# Reading a minibinder interface on a Streptomyces condensation domain

An arginine stands on one strand of this site, offering a binder a backbone to pair with, a long side chain to lean on and a positive charge. It belongs to the target, a condensation domain-containing protein from Streptomyces.

Target sequence: MDRLEGASALYNIPLVLRLSGRVDVGALRAALGDVLGRHESLRTRFPEVAGEPLQEVVAVGEAVVELPVVEVGAGELEARVAEVSGHVFDLAVELPFRAALFVSGAESSVLVLVVHHIAGDGWSMGPLWRDLSAAYAARCGGRAPEWEALPVQYADYTLWQRRLLGDPDDPDSLLS

Starting 67-residue minibinder: QKLSRVEAILYHLKKHPFNPIDDNVERFEYDSDDDDDDDYVLVRERTQLTLPGGNTLKVELFYFERR

Here is the predicted structure of the unmutated complex.
């Protein structure tokens, strides 16, 4: 099993936000947790059992994405954004989602969100931002967001497996 | 020069100073270093959140969108 392609930063989907205004870091951390709670794909790992990767959906109460808050000086921001965006995910042991907040002033910061492609393809940035902004606003008011559960969530490793192993005439590949 | 997704974002972060007065959405083609990215454009979107208490947070997003 060749996991090197899954560990490549080429599969990272970045969302970069420049923020003007004060950021409530506690509310932001809570909102990231709310987004993880809503999206099973963001809390799915792929541990290897008997030589085969399996999908493991981490329970909401166990799923944690750290939000480091890093003060950055002049000229530092680009290197920091590149470092986080270029993270090589080990999908066997970590969630396919990473975040960092870079603070350059009291009302000036950059939030970087990085999703491995296995957890969401080209649609995930709009829904991710929509959910994060709604959760953040609610948490700033001291409330959890009021969401309905998502209908069907992605929990299938099929597209990732097909790219690594080729399509061995798997009839289930027609379901996407 | 061909760019990764991250390099395209960094180029535009440096090129476009944050100007929170102008709410708009802009789309940029870039010369991708990955052929699979040829169908994508970089989106720069400016918006704001109205928060409890009447405070606002101005946001400039950089993300990728299929053509």
């Amino acid at each position: 099993m060749d996991r090197l392609e899954g560990a490549s930063a080429l599969y990272n989907i970045p969302l970069v936000l420049r923020l003007s205004g004060r950021v409530d870091v506690g509310a932001l951390r809570a909102a990231l947790g709310d987004v993880l709670g809503r999206h099973e794909s963001l809390r799915t790992r792929f541990p290897e059992v008997a030589g085969e990767p399996l999908q493991e959906v981490v329970a909401v109460g166990e799923a944690v994405v750290e939000l480091p808050v890093v003060e950055v000086g002049a000229g530092e921001l680009e290197a920091r954004v590149a470092e986080v965006s270029g993270h090589v995910f080990d999908l066997a042991v970590e969630l396919p989602f990473r975040a960092a907040l870079f603070v350059s002033g009291a009302e000036s910061s950059v939030l970087v969100l990085v999703v491995h492609h296995i957890a969401g393809d080209g649609w995930s940035m709009g829904p991710l931002w929509r959910d994060l902004s709604a959760a953040y606003a609610a948490r700033c008011g001291g409330r959890a967001p009021e969401w309905e559960a998502l209908p069907v969530q992605y929990a299938d490793y099929t597209l990732w497996q097909r790219r690594l192993l080729g399509d061995p005439d798997d009839p289930d590949s027609l379901l996407s | 020069q061909k760019l990764s997704r991250v390099e395209a974002i960094l180029y535009h972060l440096k090129k476009h100073p944050f100007n929170p007065i102008d709410d708009n959405v802009e789309r940029f083609e870039y010369d991708s270093d990955d052929d699979d990215d040829d169908d994508y454009v970089l989106v720069r979107e400016r918006t704001q959140l109205t928060l409890p208490g009447g405070n606002t947070l101005k946001v400039e997003l950089f993300y990728f969108e299929r053509r």

Nothing was tested at the bench: all structures and effects on binding came from a model.

The binder's third strand paired with the target's V16, R18 (that arginine) and S20. Its first helix lay against the target's P14 and E78–S85, and its second strand against W129–C140. Each mutant was compared with the parent, the best design so far. Replacements always name binder residues.

## The paired strand and its surroundings

The first mutant was F18Q+T56Q+Y63Q. Binder F18 had rested on the target's R18, L19 and S20, T56 had grazed S20, and Y63 had covered L15 and M125. With these replacements introduced, predicted affinity held steady. Q18 made no lasting contact, and the other glutamines touched only lightly, suggesting that neither ring was essential. The starting design remained the parent.

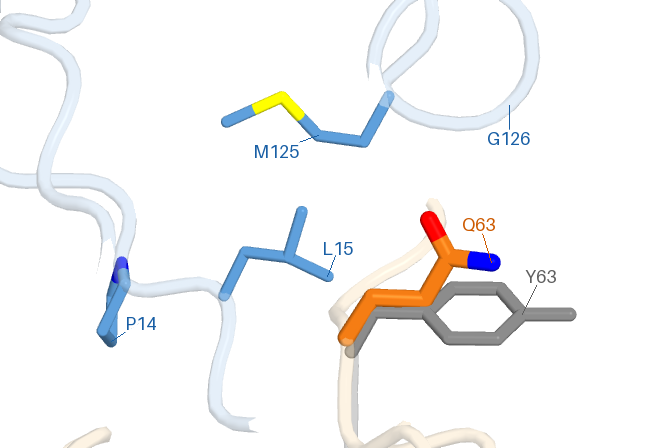
Y63Q near target L15 and M125, with the old side chain gray, the new one orange and target residues blue. In every panel, a dashed line is a polar contact in that particular model; the text counts only contacts that most of the models share.

In the parent, I9 lay on the target's P14 and V16, K14 on E78, and F62 paired with V16 through its backbone. The combination I9Y+K14L+F62L was computed to be affinity-reducing. Y9 added a hydrogen bond to the target's P14 backbone and L14 reached L77, but binder R5 and F18 lost packing. The bulky tyrosine may have shifted the helix, though no replacement was tested alone.

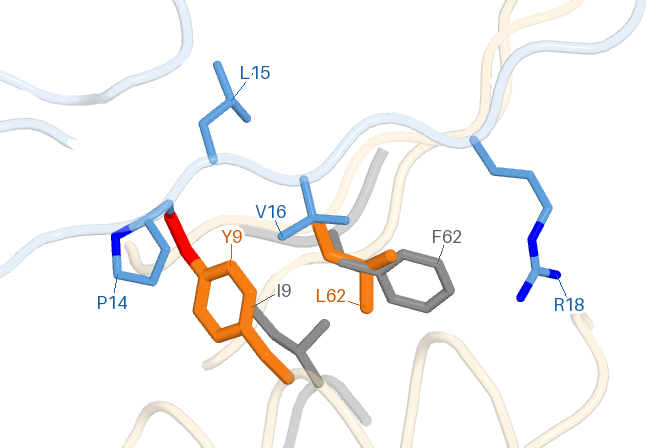
I9Y and F62L beside target P14, V16 and R18.

L13A+L57F changed the leucines against the target's R18 and its L19 and G21, respectively. Predicted affinity was maintained. A13 kept only the backbone hydrogen bond to R18, while F57 spread onto the target's S20 and V23. Loss and gain may have cancelled, or both may have mattered little.

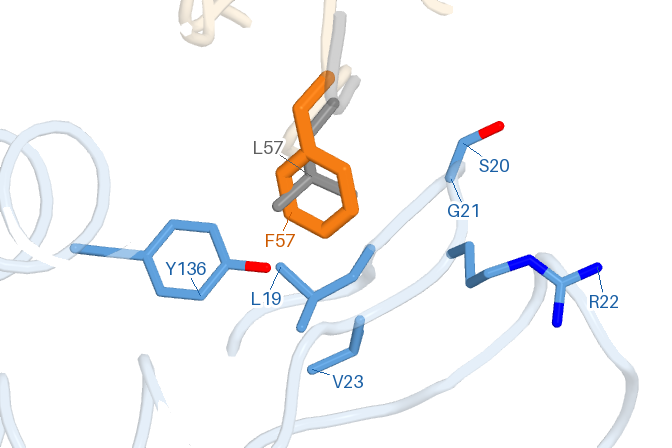
L57F among target L19, S20, G21 and V23.

P52S+E60N+L61I altered a proline on the target's C140 and G141, a glutamate salt-bridged to R18, and a leucine on L15, L17 and W129. The binder's modelled affinity fell. S52 traded packing for a hydrogen bond, N60 retained only backbone pairing, and I61 left the target's L15. Losing the charge pair was a plausible cause, as was the thinner packing.

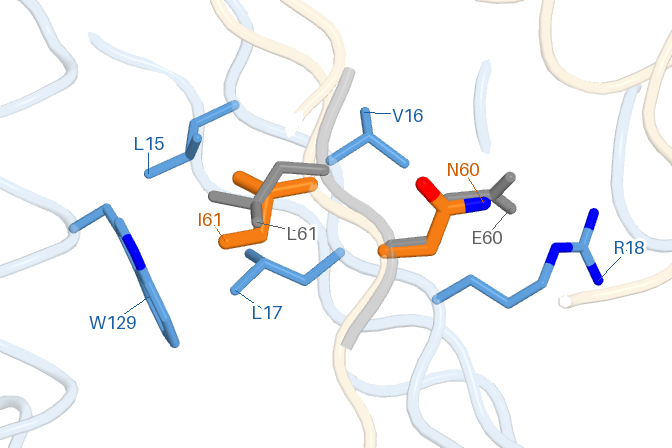
L61I and E60N facing target L15, L17, R18 and W129.

F18L+P52L+L57A again replaced the ring on the target's R18–S20, the proline on C140 and G141, and the leucine on L19 and G21. It was predicted to be strongly affinity-reducing. L18 only brushed R18, L52 kept proline's partners, and A57 no longer reached L19. Uncovering that hydrophobic target residue probably hurt, and the loop may have missed proline's rigidity.

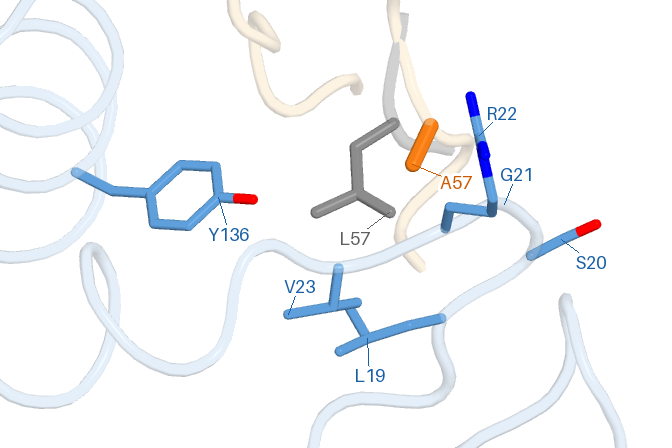
L57A near target L19, G21 and V23.

## The two helical flanks of the target

Next came R5L+L10H+P52E, where R5 had leaned on the target's P14, L10 on E78 and V81, and P52 on C140 and G141. Predicted affinity worsened. H10 hydrogen-bonded to the target's E78 and E52 formed a salt bridge with R143, but both gave up nonpolar packing, and L5 scarcely met P14. Exposed polar bonds compete with water, so they may have been poor compensation.

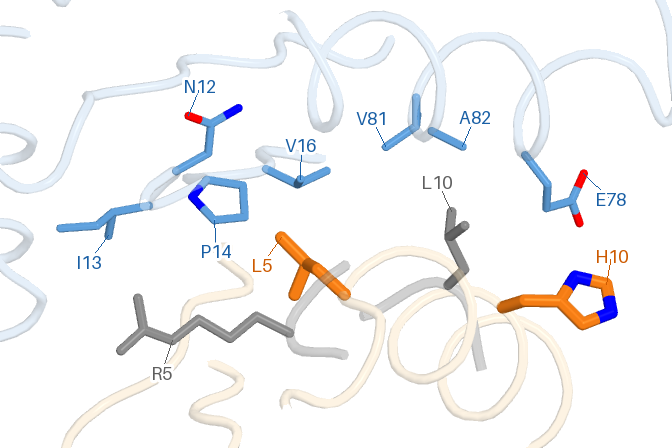
L10H and R5L near target P14, E78 and V81.

L49A+L51E removed leucines that had covered the target's W129 and S133, and Y136 and A137, respectively. With this pair introduced, computed affinity dropped. A49 barely reached its partners, while E51 hydrogen-bonded to the target's Y136 and touched C140. A carboxylate, costly to strip of water, probably suited this largely nonpolar face badly.

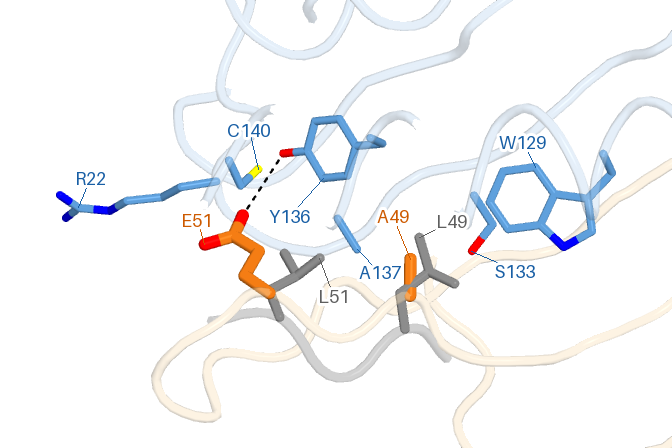
L51E and L49A against target W129, S133, Y136 and A137.

F18A+F62V took the rings from the residue on the target's R18–S20 and the one backbone-paired with V16. The model classed it as affinity-neutral. A18 lost its contacts, and V62 preserved the pairing. Binder F18 again looked dispensable despite its several neighbours.

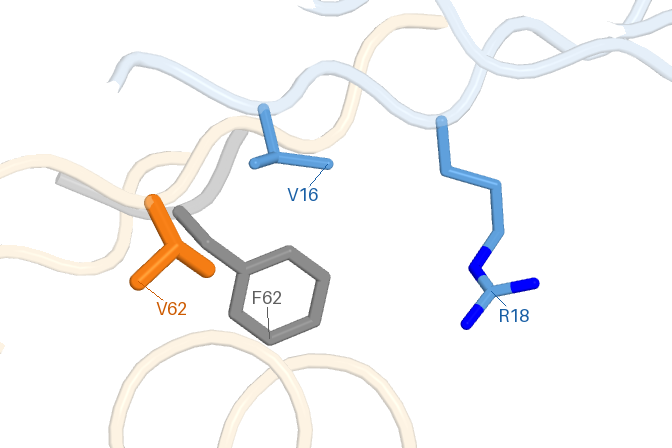
F62V beside target V16 and R18.

L49A+L61I revisited the leucines on the target's W129 and S133 and on L15, L17 and W129. Predicted affinity was unchanged. A49 lost touch, but I61 kept leucine's partners and binder E45 settled on W129. This tolerance pointed toward L51E, and toward P52S or E60N, as the likelier culprits in the earlier mutants sharing these replacements.

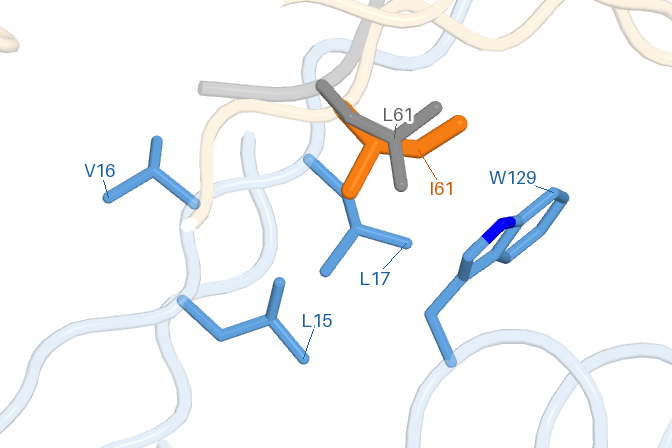
L61I facing target L15, L17 and W129.

T47N+L49N replaced two residues that had both packed on the target's W129, with L49 also meeting S133. Modelled affinity for the target declined. N47 only skimmed the tryptophan, and N49 hydrogen-bonded to S133 instead of packing. Since alanine had been tolerated at 49, the trouble may have been polar amides beside the ring, or the loss of T47.

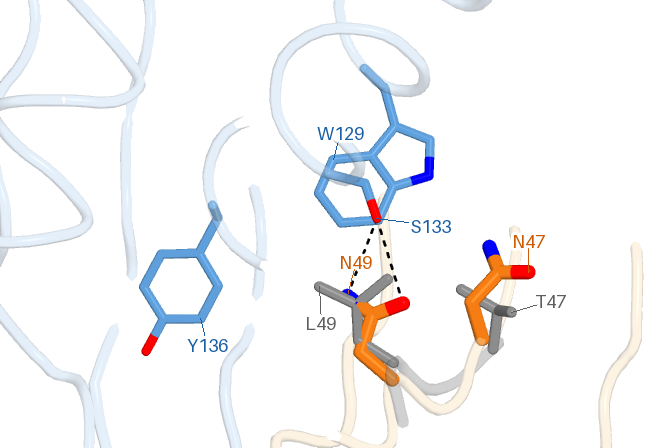
L49N and T47N near target W129 and S133.

## Around the target's V16 and R18

L10Y+L13W+P17Y put aromatics where L10 had met the target's E78 and V81, L13 had lain on R18, and P17 had grazed it. The set was predicted to weaken binding. The rings found new target partners, including L77 and V110, but W13 lost the backbone bond to R18, and binder R5, V6 and I9 each lost packing. The added bulk probably unseated the helix.

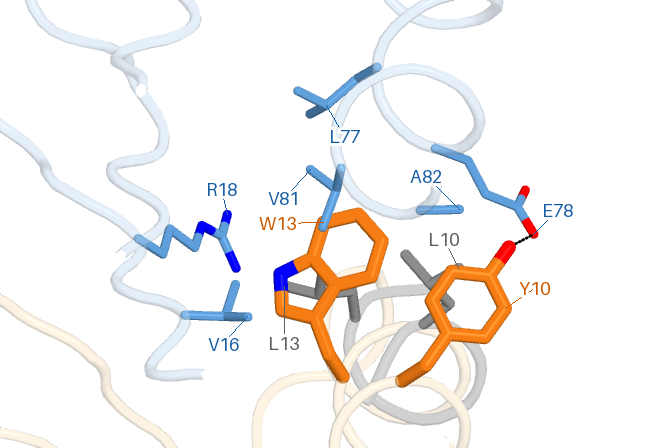
L13W and L10Y among target V16, R18, L77, E78 and V81.

In T56V+F62Y, the old threonine had lightly touched the target's S20 and the phenylalanine had backbone-paired with V16. Predicted affinity improved, and this mutant became the parent. V56 grazed S20 and G21, Y62 kept the pairing, and binder L51 gained the target's C140. These small shifts did not clearly explain the gain, though valine's preference for strands may have helped.

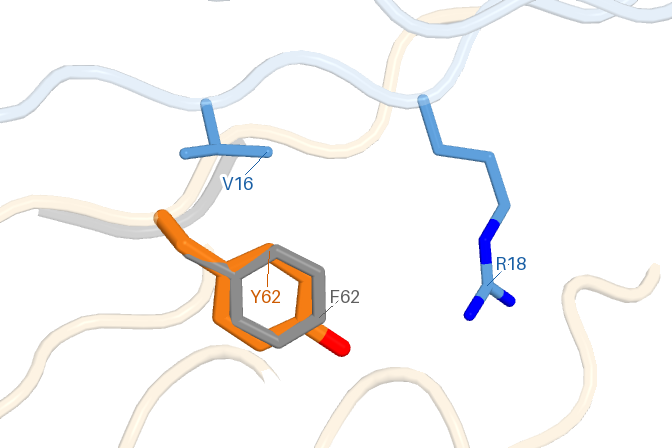
F62Y beside target V16 and R18.

V6K+Y62L changed a valine on the target's S85 and the new tyrosine paired with V16. With both introduced, computed affinity fell. K6 reached the target's A82 too and L62 stayed paired, while binder R5 left P14. Both mutants carrying L62 had now fared worse, but each included other replacements, so leucine's role stayed uncertain.

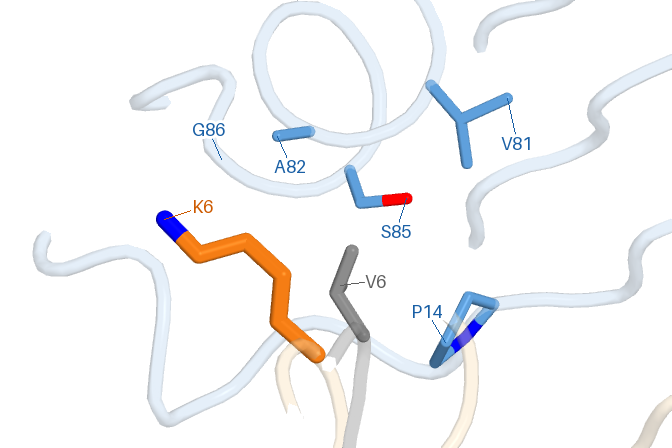
V6K near target V81, A82 and S85.

F18L+K58E replaced the ring on the target's R18–S20 and a lysine whose backbone paired with S20. It came out affinity-neutral in the prediction. L18 made no stable contact, and E58 kept the pairing despite the reversed charge, as suited a position working through its backbone. F18L therefore seemed unlikely to explain the earlier large drop.

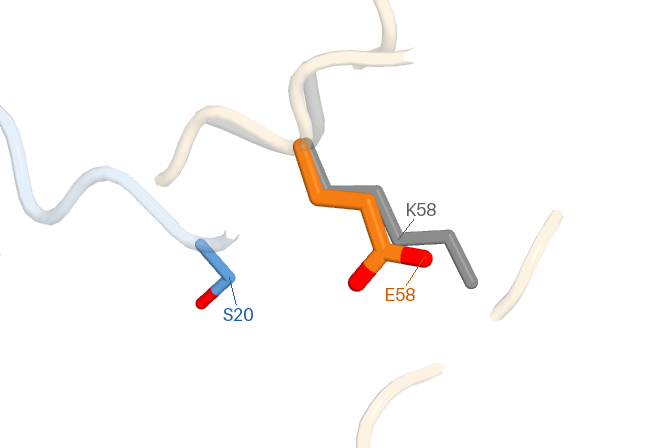
K58E opposite target S20.

I9V+D36Q+E60K altered the isoleucine on the target's P14 and V16, an aspartate without steady contact, and the glutamate bridged to R18. Predicted affinity worsened. V9 lost P14, Q36 stayed clear, and K60 kept backbone pairing but no salt bridge. A positive charge facing arginine was a likely liability, consistent with the result for the E60N mutant, although the smaller V9 may have contributed.

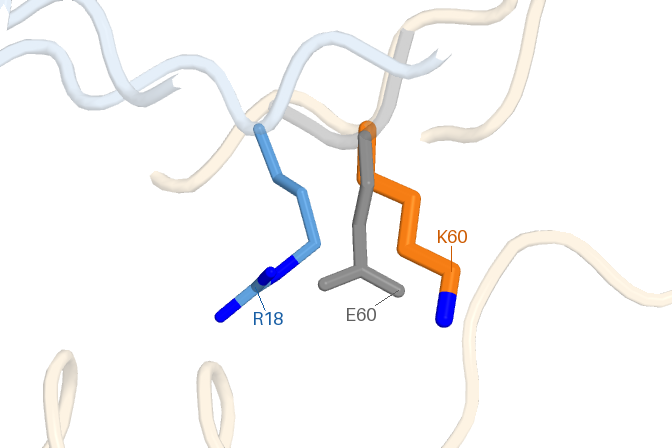
E60K opposite target R18.

L13M+D23E+K58G changed the leucine on the target's R18, an aspartate off the interface, and the lysine paired with S20. The binder's modelled affinity rose, making this the new parent. M13 lay across both V16 and R18 and kept the backbone bond, E23 made no steady contact, and G58 stayed paired. Flexible methionine may have fitted where tryptophan was too bulky, but its contribution was not isolated.

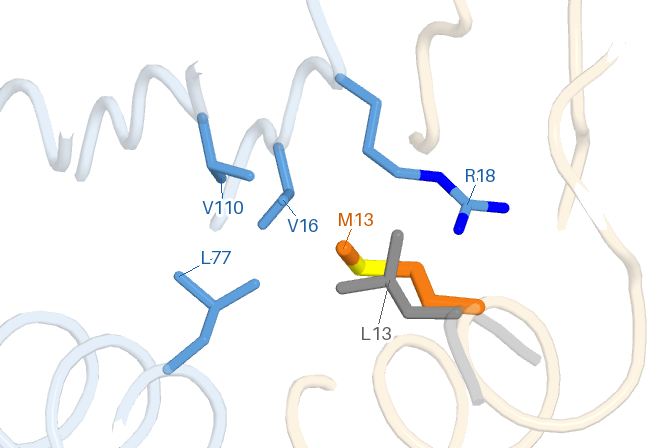
L13M among target V16, R18, L77 and V110.

## The face of the target's W129

In this parent, E45 had no lasting target contact and T47 only brushed the target's W129. E45Q+T47V was computed to be affinity-neutral and was not kept. V47 packed on the tryptophan and Q45 grazed it, while binder L49 lost the target's Y136, so packing may simply have been redistributed.

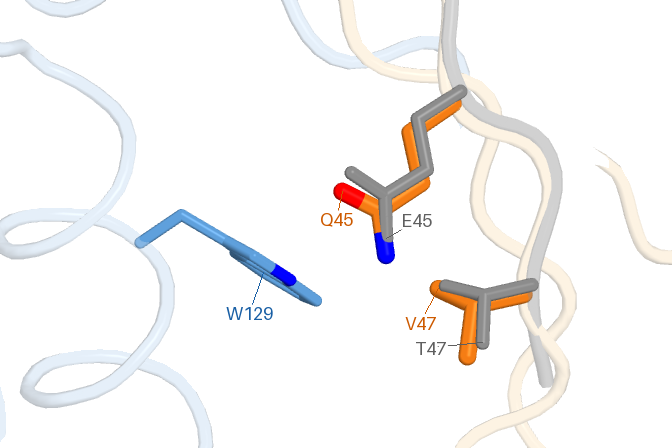
T47V and E45Q beside target W129.

## The whole interface

The best design carried L13M+D23E+T56V+K58G+F62Y. It was predicted to bind better than the starting design, with a confidently modelled interface.

Final sequence: QKLSRVEAILYHMKKHPFNPIDENVERFEYDSDDDDDDDYVLVRERTQLTLPGGNVLGVELYYFERR

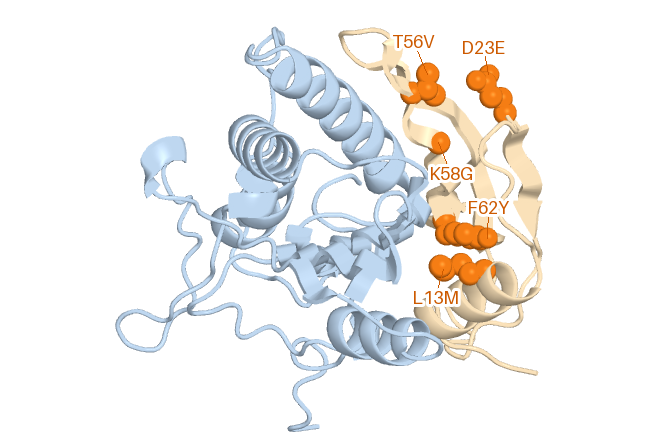
The final complex, with the target pale blue, the binder pale orange and side chains differing from the start shown as orange spheres.

The predictions favored a binder strand paired with the target's V16, R18 and S20 through positions 62, 60 and 58. Glutamate at 60 complemented R18, tyrosine at 62 accompanied a gain, and 58 accepted either charge or glycine. Hydrophobic residues at 57, 59 and 61 covered the target's L15, L17, L19 and W129, with L51 and P52 extending the packing to Y136–G141. On the binder's helix, medium-sized nonpolar side chains were favored: I9 on the target's P14 and V16, L10 on V81, and M13 across V16 and R18. Binder F18 and Y63 appeared replaceable.

Because replacements came in groups, the cautions were inferences. The predictions argued against crowding the helix with aromatics, shrinking L57, removing the charge of E60, or trading packing at 10, 47, 51 and 52 for polar contacts.